The target is glutathione peroxidase from Agaricomycetes fungi, possibly a single domain of it: MAAKDLVESAIQENKVTVFSKSFCPYCKAAKSLFATNFPDVKLTVYELDQRDDGGDIQSYLAEKTGQRTVPNIFINQKHIGGNDSVQALHKKGELATLVA

The starting binder is a nanobody (VHH) of 121 residues: QVQLVETGGGLVQPGGSLRLSCAASGFILEDYDMGWARQVPGKGLEWVSYILKTGFIDYQDSVKGRFTISRDNAKSTVYLQMNSLKPEDTAVYYCATISPDSDEPDGMESWGQGTQVTVSS

Here is the predicted structure of the unmutated complex.
Amino acid sequence: MAAKDLVESAIQENKVTVFSKSFCPYCKAAKSLFATNFPDVKLTVYELDQRDDGGDIQSYLAEKTGQRTVPNIFINQKHIGGNDSVQALHKKGELATLVA
Amino acid sequence: QVQLVETGGGLVQPGGSLRLSCAASGFILEDYDMGWARQVPGKGLEWVSYILKTGFIDYQDSVKGRFTISRDNAKSTVYLQMNSLKPEDTAVYYCATISPDSDEPDGMESWGQGTQVTVSS
């Protein structure tokens, strides 16, 4: 499956999609924020370091969003950004609204 | 300019404890994400623990339950409390700044000169 098709389907079909690397502290922090504060919200996670097509996916995400780094997070088909973006939204109370 | 100075290393017996300190200067510590890494003899550099400015903390599996990272922003100092030390913990320990914009998987960008920890009977 081409990386474009995988990424677009994941974003379209899921409320929250996180493109991640399993060893990345910022990815772990973002996942922990959701698990702690929104345990009933399903998180769809793609661990790019554990996939043969991980590099292709990351390249497509950079083309699509301008963001090369992980975590790369989408909520309701909108590009949110990385860990700093979701932490900032949560601090303002806005993340709760997005995931409701 | 970022400067990091690690202290507190030394020789200890297995089962012993050490507390490492990392004095930070040239930046406001509370605005930065920080971590500890170690250079194990015969191996590459490996991360040990992270403490993000948001309060998120993580540890390498081999040190969970034995090591505790903390920071004191008023003293511009990061700590690593190491308990139940084992010979495999023998390494040079480095304090480092971490960045979400780094191209490195572990995010580490700036680090100090290191402090030697030797665990031997």

The site on the target includes the helix residues Pro25, Tyr26, Lys28, Ala29, Ser32 and Gln58, and the loop residues Lys21, Phe23, Cys24, Thr69 and Val70. Numbering runs sequentially along each chain and follows no antibody scheme. All structures and binding effects here are computed estimates, which only experiment could confirm. Each round modifies the best design so far, called the reference, and is compared with it.

## Round 1: D106F

Versus the reference, here the starting nanobody, the D106F variant is probably about an equally good binder. The substitution replaces a small acidic side chain in CDR3 with an aromatic ring. Neither design has a reliably modelled position on the target, so there are no contacts to compare. The starting design remains the reference.

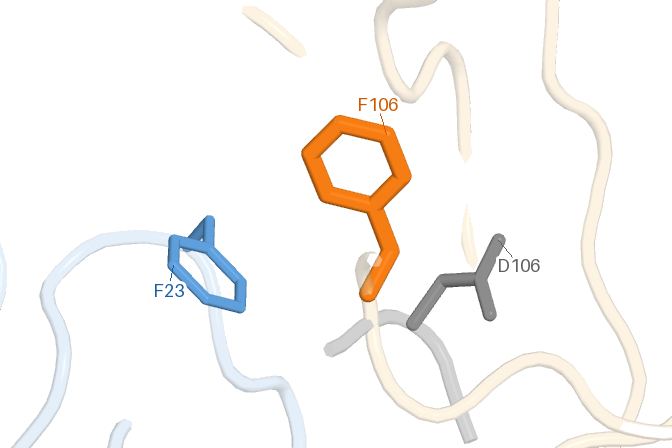
D106F near the target's Phe23, with the old side chain in gray, the new one in orange and target residues in blue. In every panel, a dashed line is a polar contact in that particular model; a bond that most other predictions lack is treated as absent in the text.

## Round 2: D33Y

The D33Y variant is predicted to bind the target less tightly than the reference. The binder's Asp33, in CDR1, gives up its negative charge for a much bulkier ring. The binding geometry is uncertain before and after, so contacts cannot explain the decline. Asp33 stays.

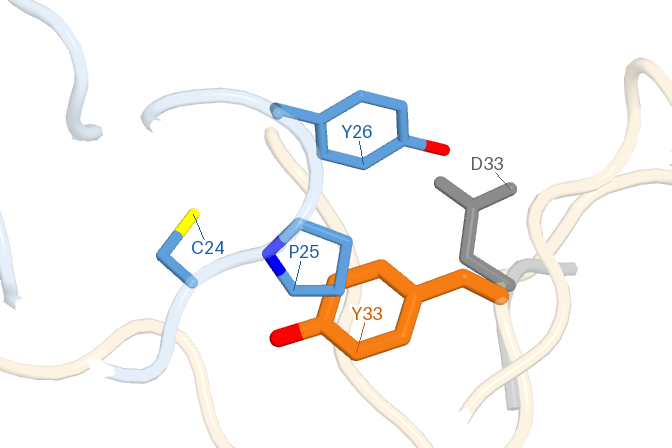
D33Y with the target's Cys24, Pro25 and Tyr26, the old binder overlaid on the new pose.

## Round 3: D33R

The D33R variant's affinity probably sinks below that of the reference. Arginine reverses the charge at the same CDR1 position, and again no dependable pose emerges. Tyrosine and arginine are both large and neither is acidic, so the position may prefer a short side chain, a negative one, or both. The substitution is dropped.

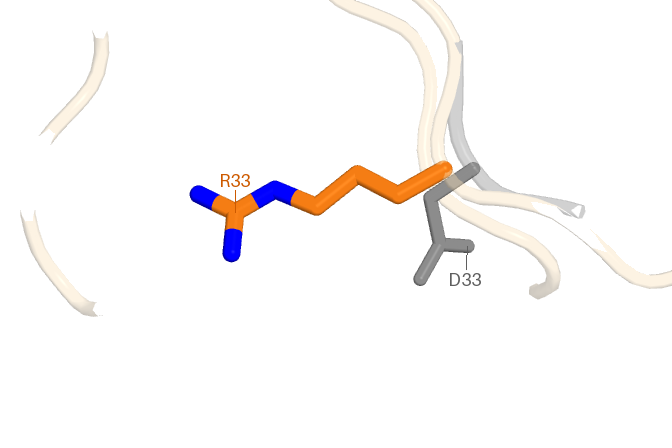
D33R with the old binder overlaid on the new pose, and no target residue near enough to draw.

## Round 4: D58F+D106F

For D58F+D106F, the predicted affinity is an improvement over the reference. The nanobody now settles into a defined position. Its Phe58, in CDR2, lies against the target's Lys28 and Ala29, while its Phe106, in CDR3, meets the target's Phe23.

An aromatic ring can cover an alanine methyl, the hydrocarbon stem of a lysine or another ring, whereas aspartate is costly to bury against such surfaces. D106F alone made no clear difference in round 1, so Phe58 appears necessary for the gain, though it may need Phe106 as a partner. The double variant becomes the reference.

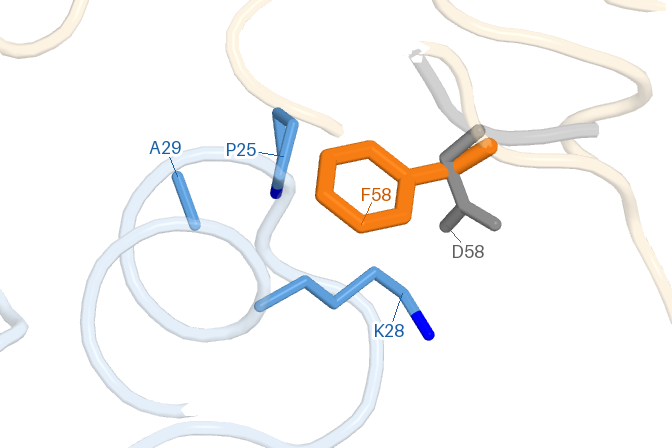
D58F beside the target's Pro25, Lys28 and Ala29.

## Round 5: I98T

Versus the reference, the I98T variant is probably a much weaker binder. The binder's Ile98, in CDR3, rests against the target's Tyr26, and with threonine there the model no longer places the nanobody reliably. Threonine keeps the branched shape but is smaller and carries a hydroxyl. The inference is that this spot needs a substantial nonpolar side chain, and Ile98 is retained.

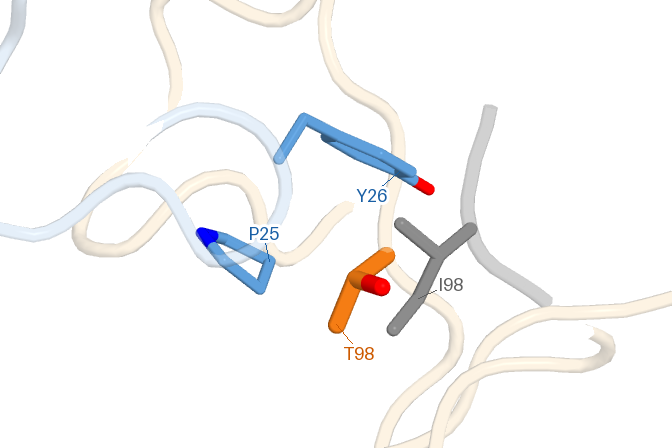
I98T beside the target's Pro25 and Tyr26.

## Round 6: F56L

The F56L variant is predicted to bind more tightly than the reference. In CDR2, the binder's Phe56 touches the target's Ala29 and Gln87, while leucine keeps only Ala29. Elsewhere, the binder's Tyr50 comes against the target's Lys28, and the binder's Leu52 leaves the target's Tyr26.

The smaller, more flexible side chain may let CDR2 sit more comfortably on the helix. A residue that touches less of the target can still be the better fit. Leu56 is carried forward.

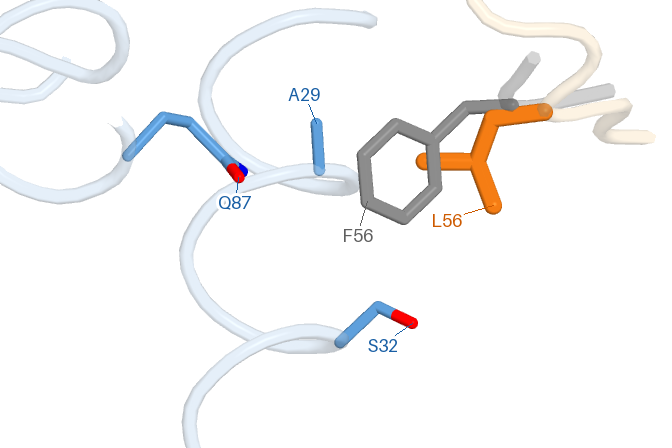
F56L with the target's Ala29, Ser32 and Gln87.

## Round 7: I98L

The I98L variant's affinity probably rises above that of the reference. Like isoleucine, the binder's Leu98 lies against the target's Tyr26 and makes a backbone hydrogen bond to it, but leucine also reaches the target's Pro25.

The two side chains are isomers, with leucine branching one carbon farther from the backbone. Together with the threonine result, this suggests that nonpolar bulk is needed here and that its shape refines the fit. Leu98 joins the reference.

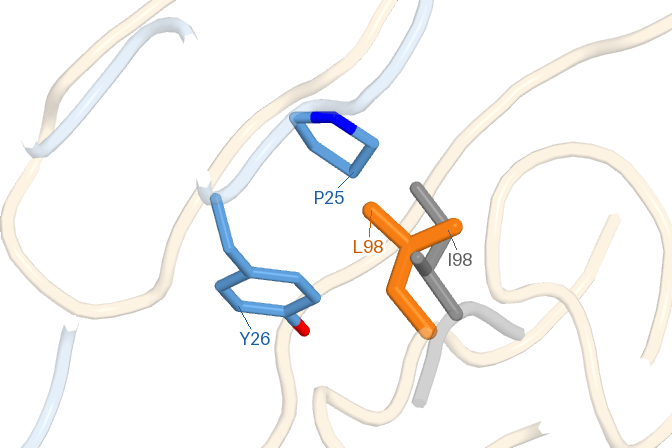
I98L beside the target's Pro25 and Tyr26.

## Round 8: Y50L

For Y50L, the predicted affinity is a steep decline from the reference. The binder's Tyr50, in CDR2, hydrogen-bonds to the backbone of the target's Phe23 and leans on Pro25 and Lys28. Leucine touches Pro25 and Tyr26 but cannot make that bond, and the nanobody shifts.

In the new position, the binder's Trp47 meets the target's Pro25, its Asp61 forms a salt bridge with Lys28, and its Pro100 touches Asp84. Meanwhile, its Leu56 leaves Ala29 and its Leu98 leaves Pro25. The new contacts apparently cannot make up for those lost, so Tyr50 stays.

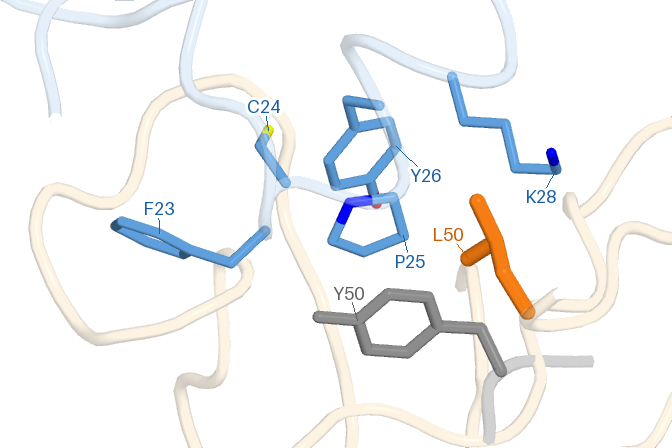
Y50L with the target's Phe23, Cys24, Pro25, Tyr26 and Lys28.

## Round 9: S99K

Versus the reference, the S99K variant probably binds about equally well. The binder's Ser99, in CDR3, makes a backbone hydrogen bond to the target's Tyr26, whereas lysine only grazes that residue. The binder's Tyr50 also gains side-on contact with the target's Phe23. Either these changes offset each other or neither matters much. The reference keeps Ser99.

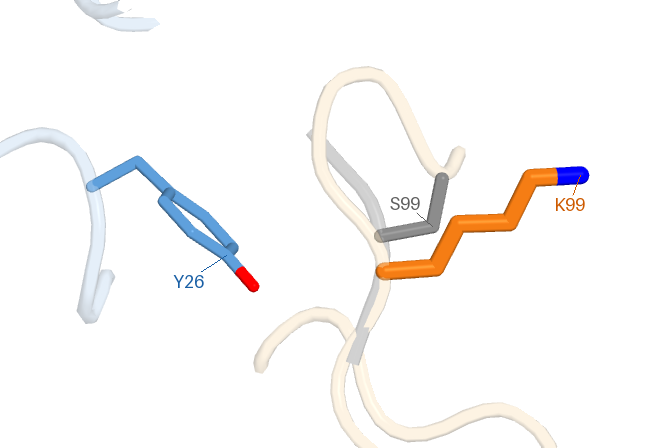
S99K near the target's Tyr26.

## Round 10: D33N+Y50I

The D33N+Y50I variant is predicted to bind far less tightly than the reference. In the reference, the binder's Asp33 sits against the target's Tyr26 and hydrogen-bonds to it, while the binder's Tyr50 engages Phe23, Pro25 and Lys28. The variant has no trustworthy pose.

Asparagine removes the charge at position 33, and isoleucine removes both ring and hydroxyl at position 50. Losing Tyr50 was already very costly in round 8, so the effect of D33N cannot be separated out. Neither substitution is kept.

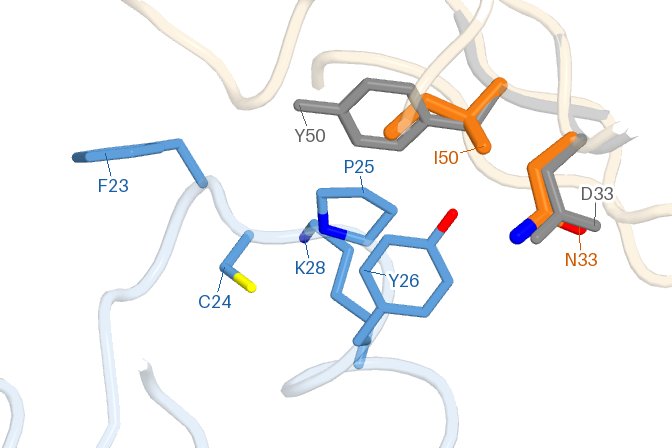
D33N+Y50I with the target's Phe23, Cys24, Pro25, Tyr26 and Lys28, the variant overlaid on the earlier design's pose.

## Round 11: P100L

The P100L variant's affinity probably sinks far below that of the reference. Proline and leucine at this CDR3 position both touch the target's Tyr26, and the binder's Tyr50 even gains contact with the target's Phe23. The contacts therefore do not explain the drop. Proline restricts the backbone, and one possibility is that it holds CDR3 in a shape suited to the site. Pro100 stays.

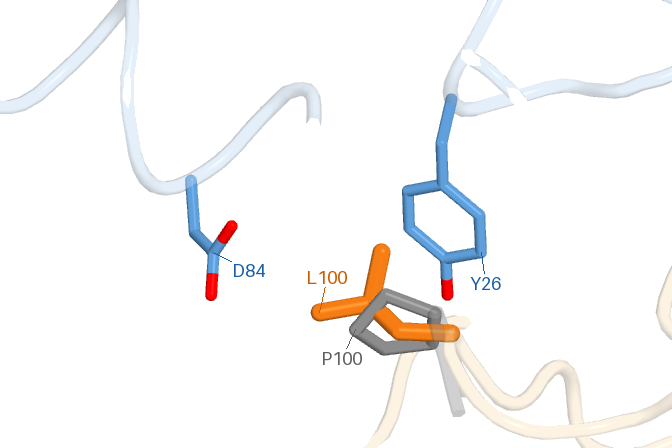
P100L with the target's Tyr26 and Asp84.

## Round 12: F58D

For F58D, the predicted affinity is a large decline from the reference. Restoring the original aspartate in CDR2 removes the ring that covers the target's Lys28 and Ala29, and the pose becomes uncertain.

This reversal isolates one half of round 4 and supports an important role for the binder's Phe58. An acid might seem a natural partner for Lys28, but the result suggests that nonpolar contact is worth more at this position. Phe58 is retained.

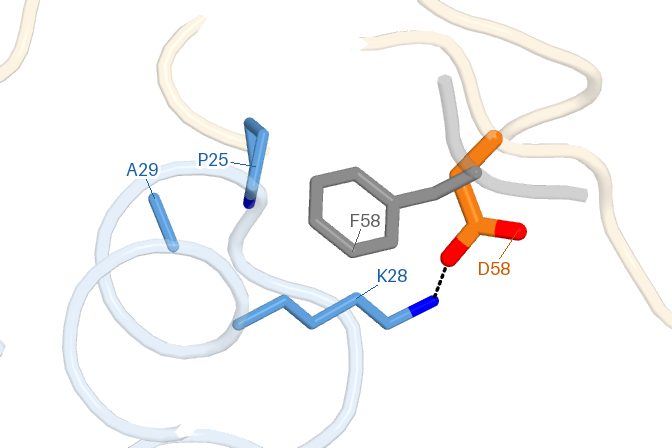
F58D beside the target's Pro25, Lys28 and Ala29.

## Round 13: L56F+F106L

Versus the reference, the L56F+F106L variant is probably a much weaker binder. The binder's residue 56 still touches the target's Ala29 and its residue 106 still touches Phe23, so the contacts offer no explanation.

L56F undoes the favorable substitution of round 6, and F106L removes a ring from beside an aromatic partner. Either or both could be responsible. The reference is unchanged.

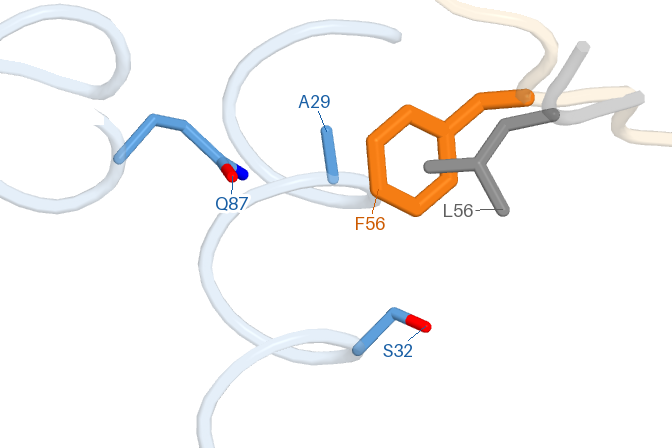
L56F with the target's Ala29, Ser32 and Gln87.

## Round 14: F106Y

The F106Y variant is predicted to bind about as tightly as the reference. Tyrosine preserves the CDR3 ring and its contact with the target's Phe23. The added hydroxyl finds no evident partner and appears to cost little, so either ring seems acceptable. Phe106 remains in the reference.

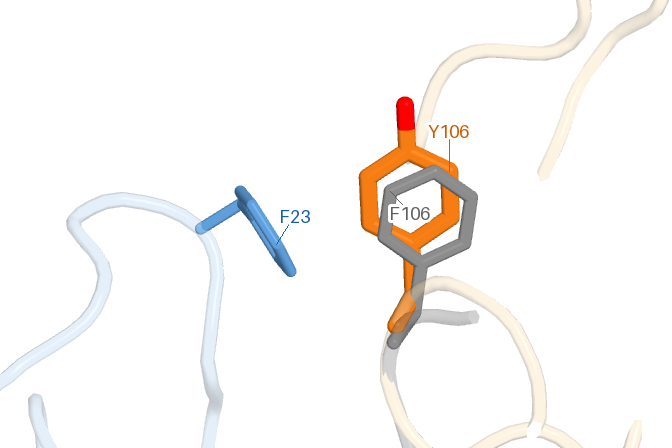
F106Y beside the target's Phe23.

## Round 15: Y50S

The Y50S variant's affinity probably falls well below that of the reference. Serine still touches the target's Pro25, but loses both Lys28 and the hydrogen bond to the Phe23 backbone. The binder's Leu52, Phe58 and Asp103 pick up the target's Tyr26, Pro25 and Arg68, respectively. As in round 8, its Leu56 leaves Ala29 and its Leu98 leaves Pro25.

Leucine offers bulk without a hydroxyl, and serine a hydroxyl without reach. Tyrosine probably suits the position because it supplies both, and it stays.

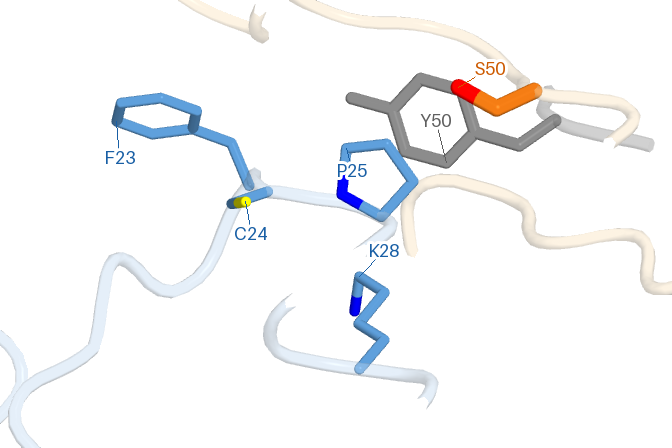
Y50S with the target's Phe23, Cys24, Pro25 and Lys28.

## Round 16: P105K

For P105K, the predicted affinity is an improvement over the reference. Neither proline nor lysine at this CDR3 position makes lasting contact with the target. However, the binder's nearby Asp103 gains a salt bridge with the target's Lys21 and a hydrogen bond to Gln58.

The effect is likely indirect, with the loss of proline perhaps freeing the loop to bring Asp103 into place. Compare Pro100, where replacement is costly: two prolines in one loop can play very different roles. Lys105 is carried forward.

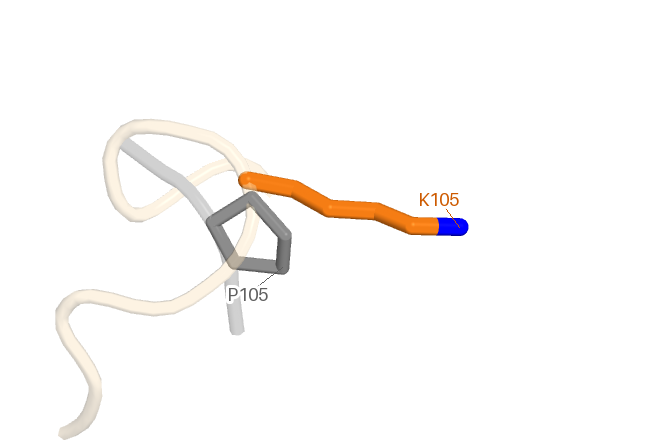
P105K, with no target residue near enough to draw.

## The resulting design

The best design overall carries F56L+D58F+I98L+P105K+D106F. It has a confidently modelled interface and is predicted to bind far more tightly than the starting nanobody.

Its sequence is: QVQLVETGGGLVQPGGSLRLSCAASGFILEDYDMGWARQVPGKGLEWVSYILKTGLIFYQDSVKGRFTISRDNAKSTVYLQMNSLKPEDTAVYYCATLSPDSDEKFGMESWGQGTQVTVSS

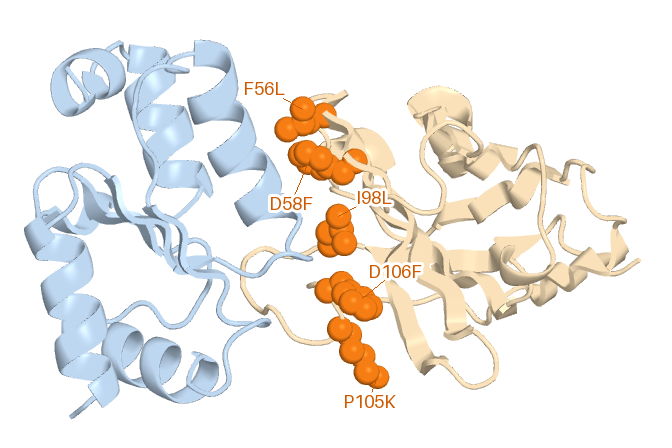
The whole final complex, with the target in pale blue, the binder in pale orange and the side chains that differ from the start as orange spheres.

## What this target wants

The predictions favor a binder that covers the target's Phe23, Pro25, Tyr26, Lys28 and Ala29 with aromatic and aliphatic side chains. In CDR2, they favor tyrosine at 50, which hydrogen-bonds to the Phe23 backbone and touches Phe23, Pro25 and Lys28. They also favor phenylalanine at 58, over Lys28 and Ala29, and leucine at 56, against Ala29. The framework residue Trp47 adds contact with Phe23 and Lys28, though it is never varied.

In CDR3, the preferred residues are leucine at 98 against the target's Pro25, proline at 100 against Tyr26, and phenylalanine or tyrosine at 106 against Phe23. The binder's aspartates supply further polar contacts: Asp33 in CDR1 bonds to Tyr26, and Asp103 reaches Lys21 and Gln58, apparently helped by lysine in place of proline at 105.

The predictions argue against replacing the binder's Tyr50 with a smaller residue, putting aspartate at 58 or threonine at 98, exchanging Pro100 for leucine, or placing tyrosine or arginine at 33. They also warn against judging a design by new contacts alone, since several variants gain some while losing predicted affinity.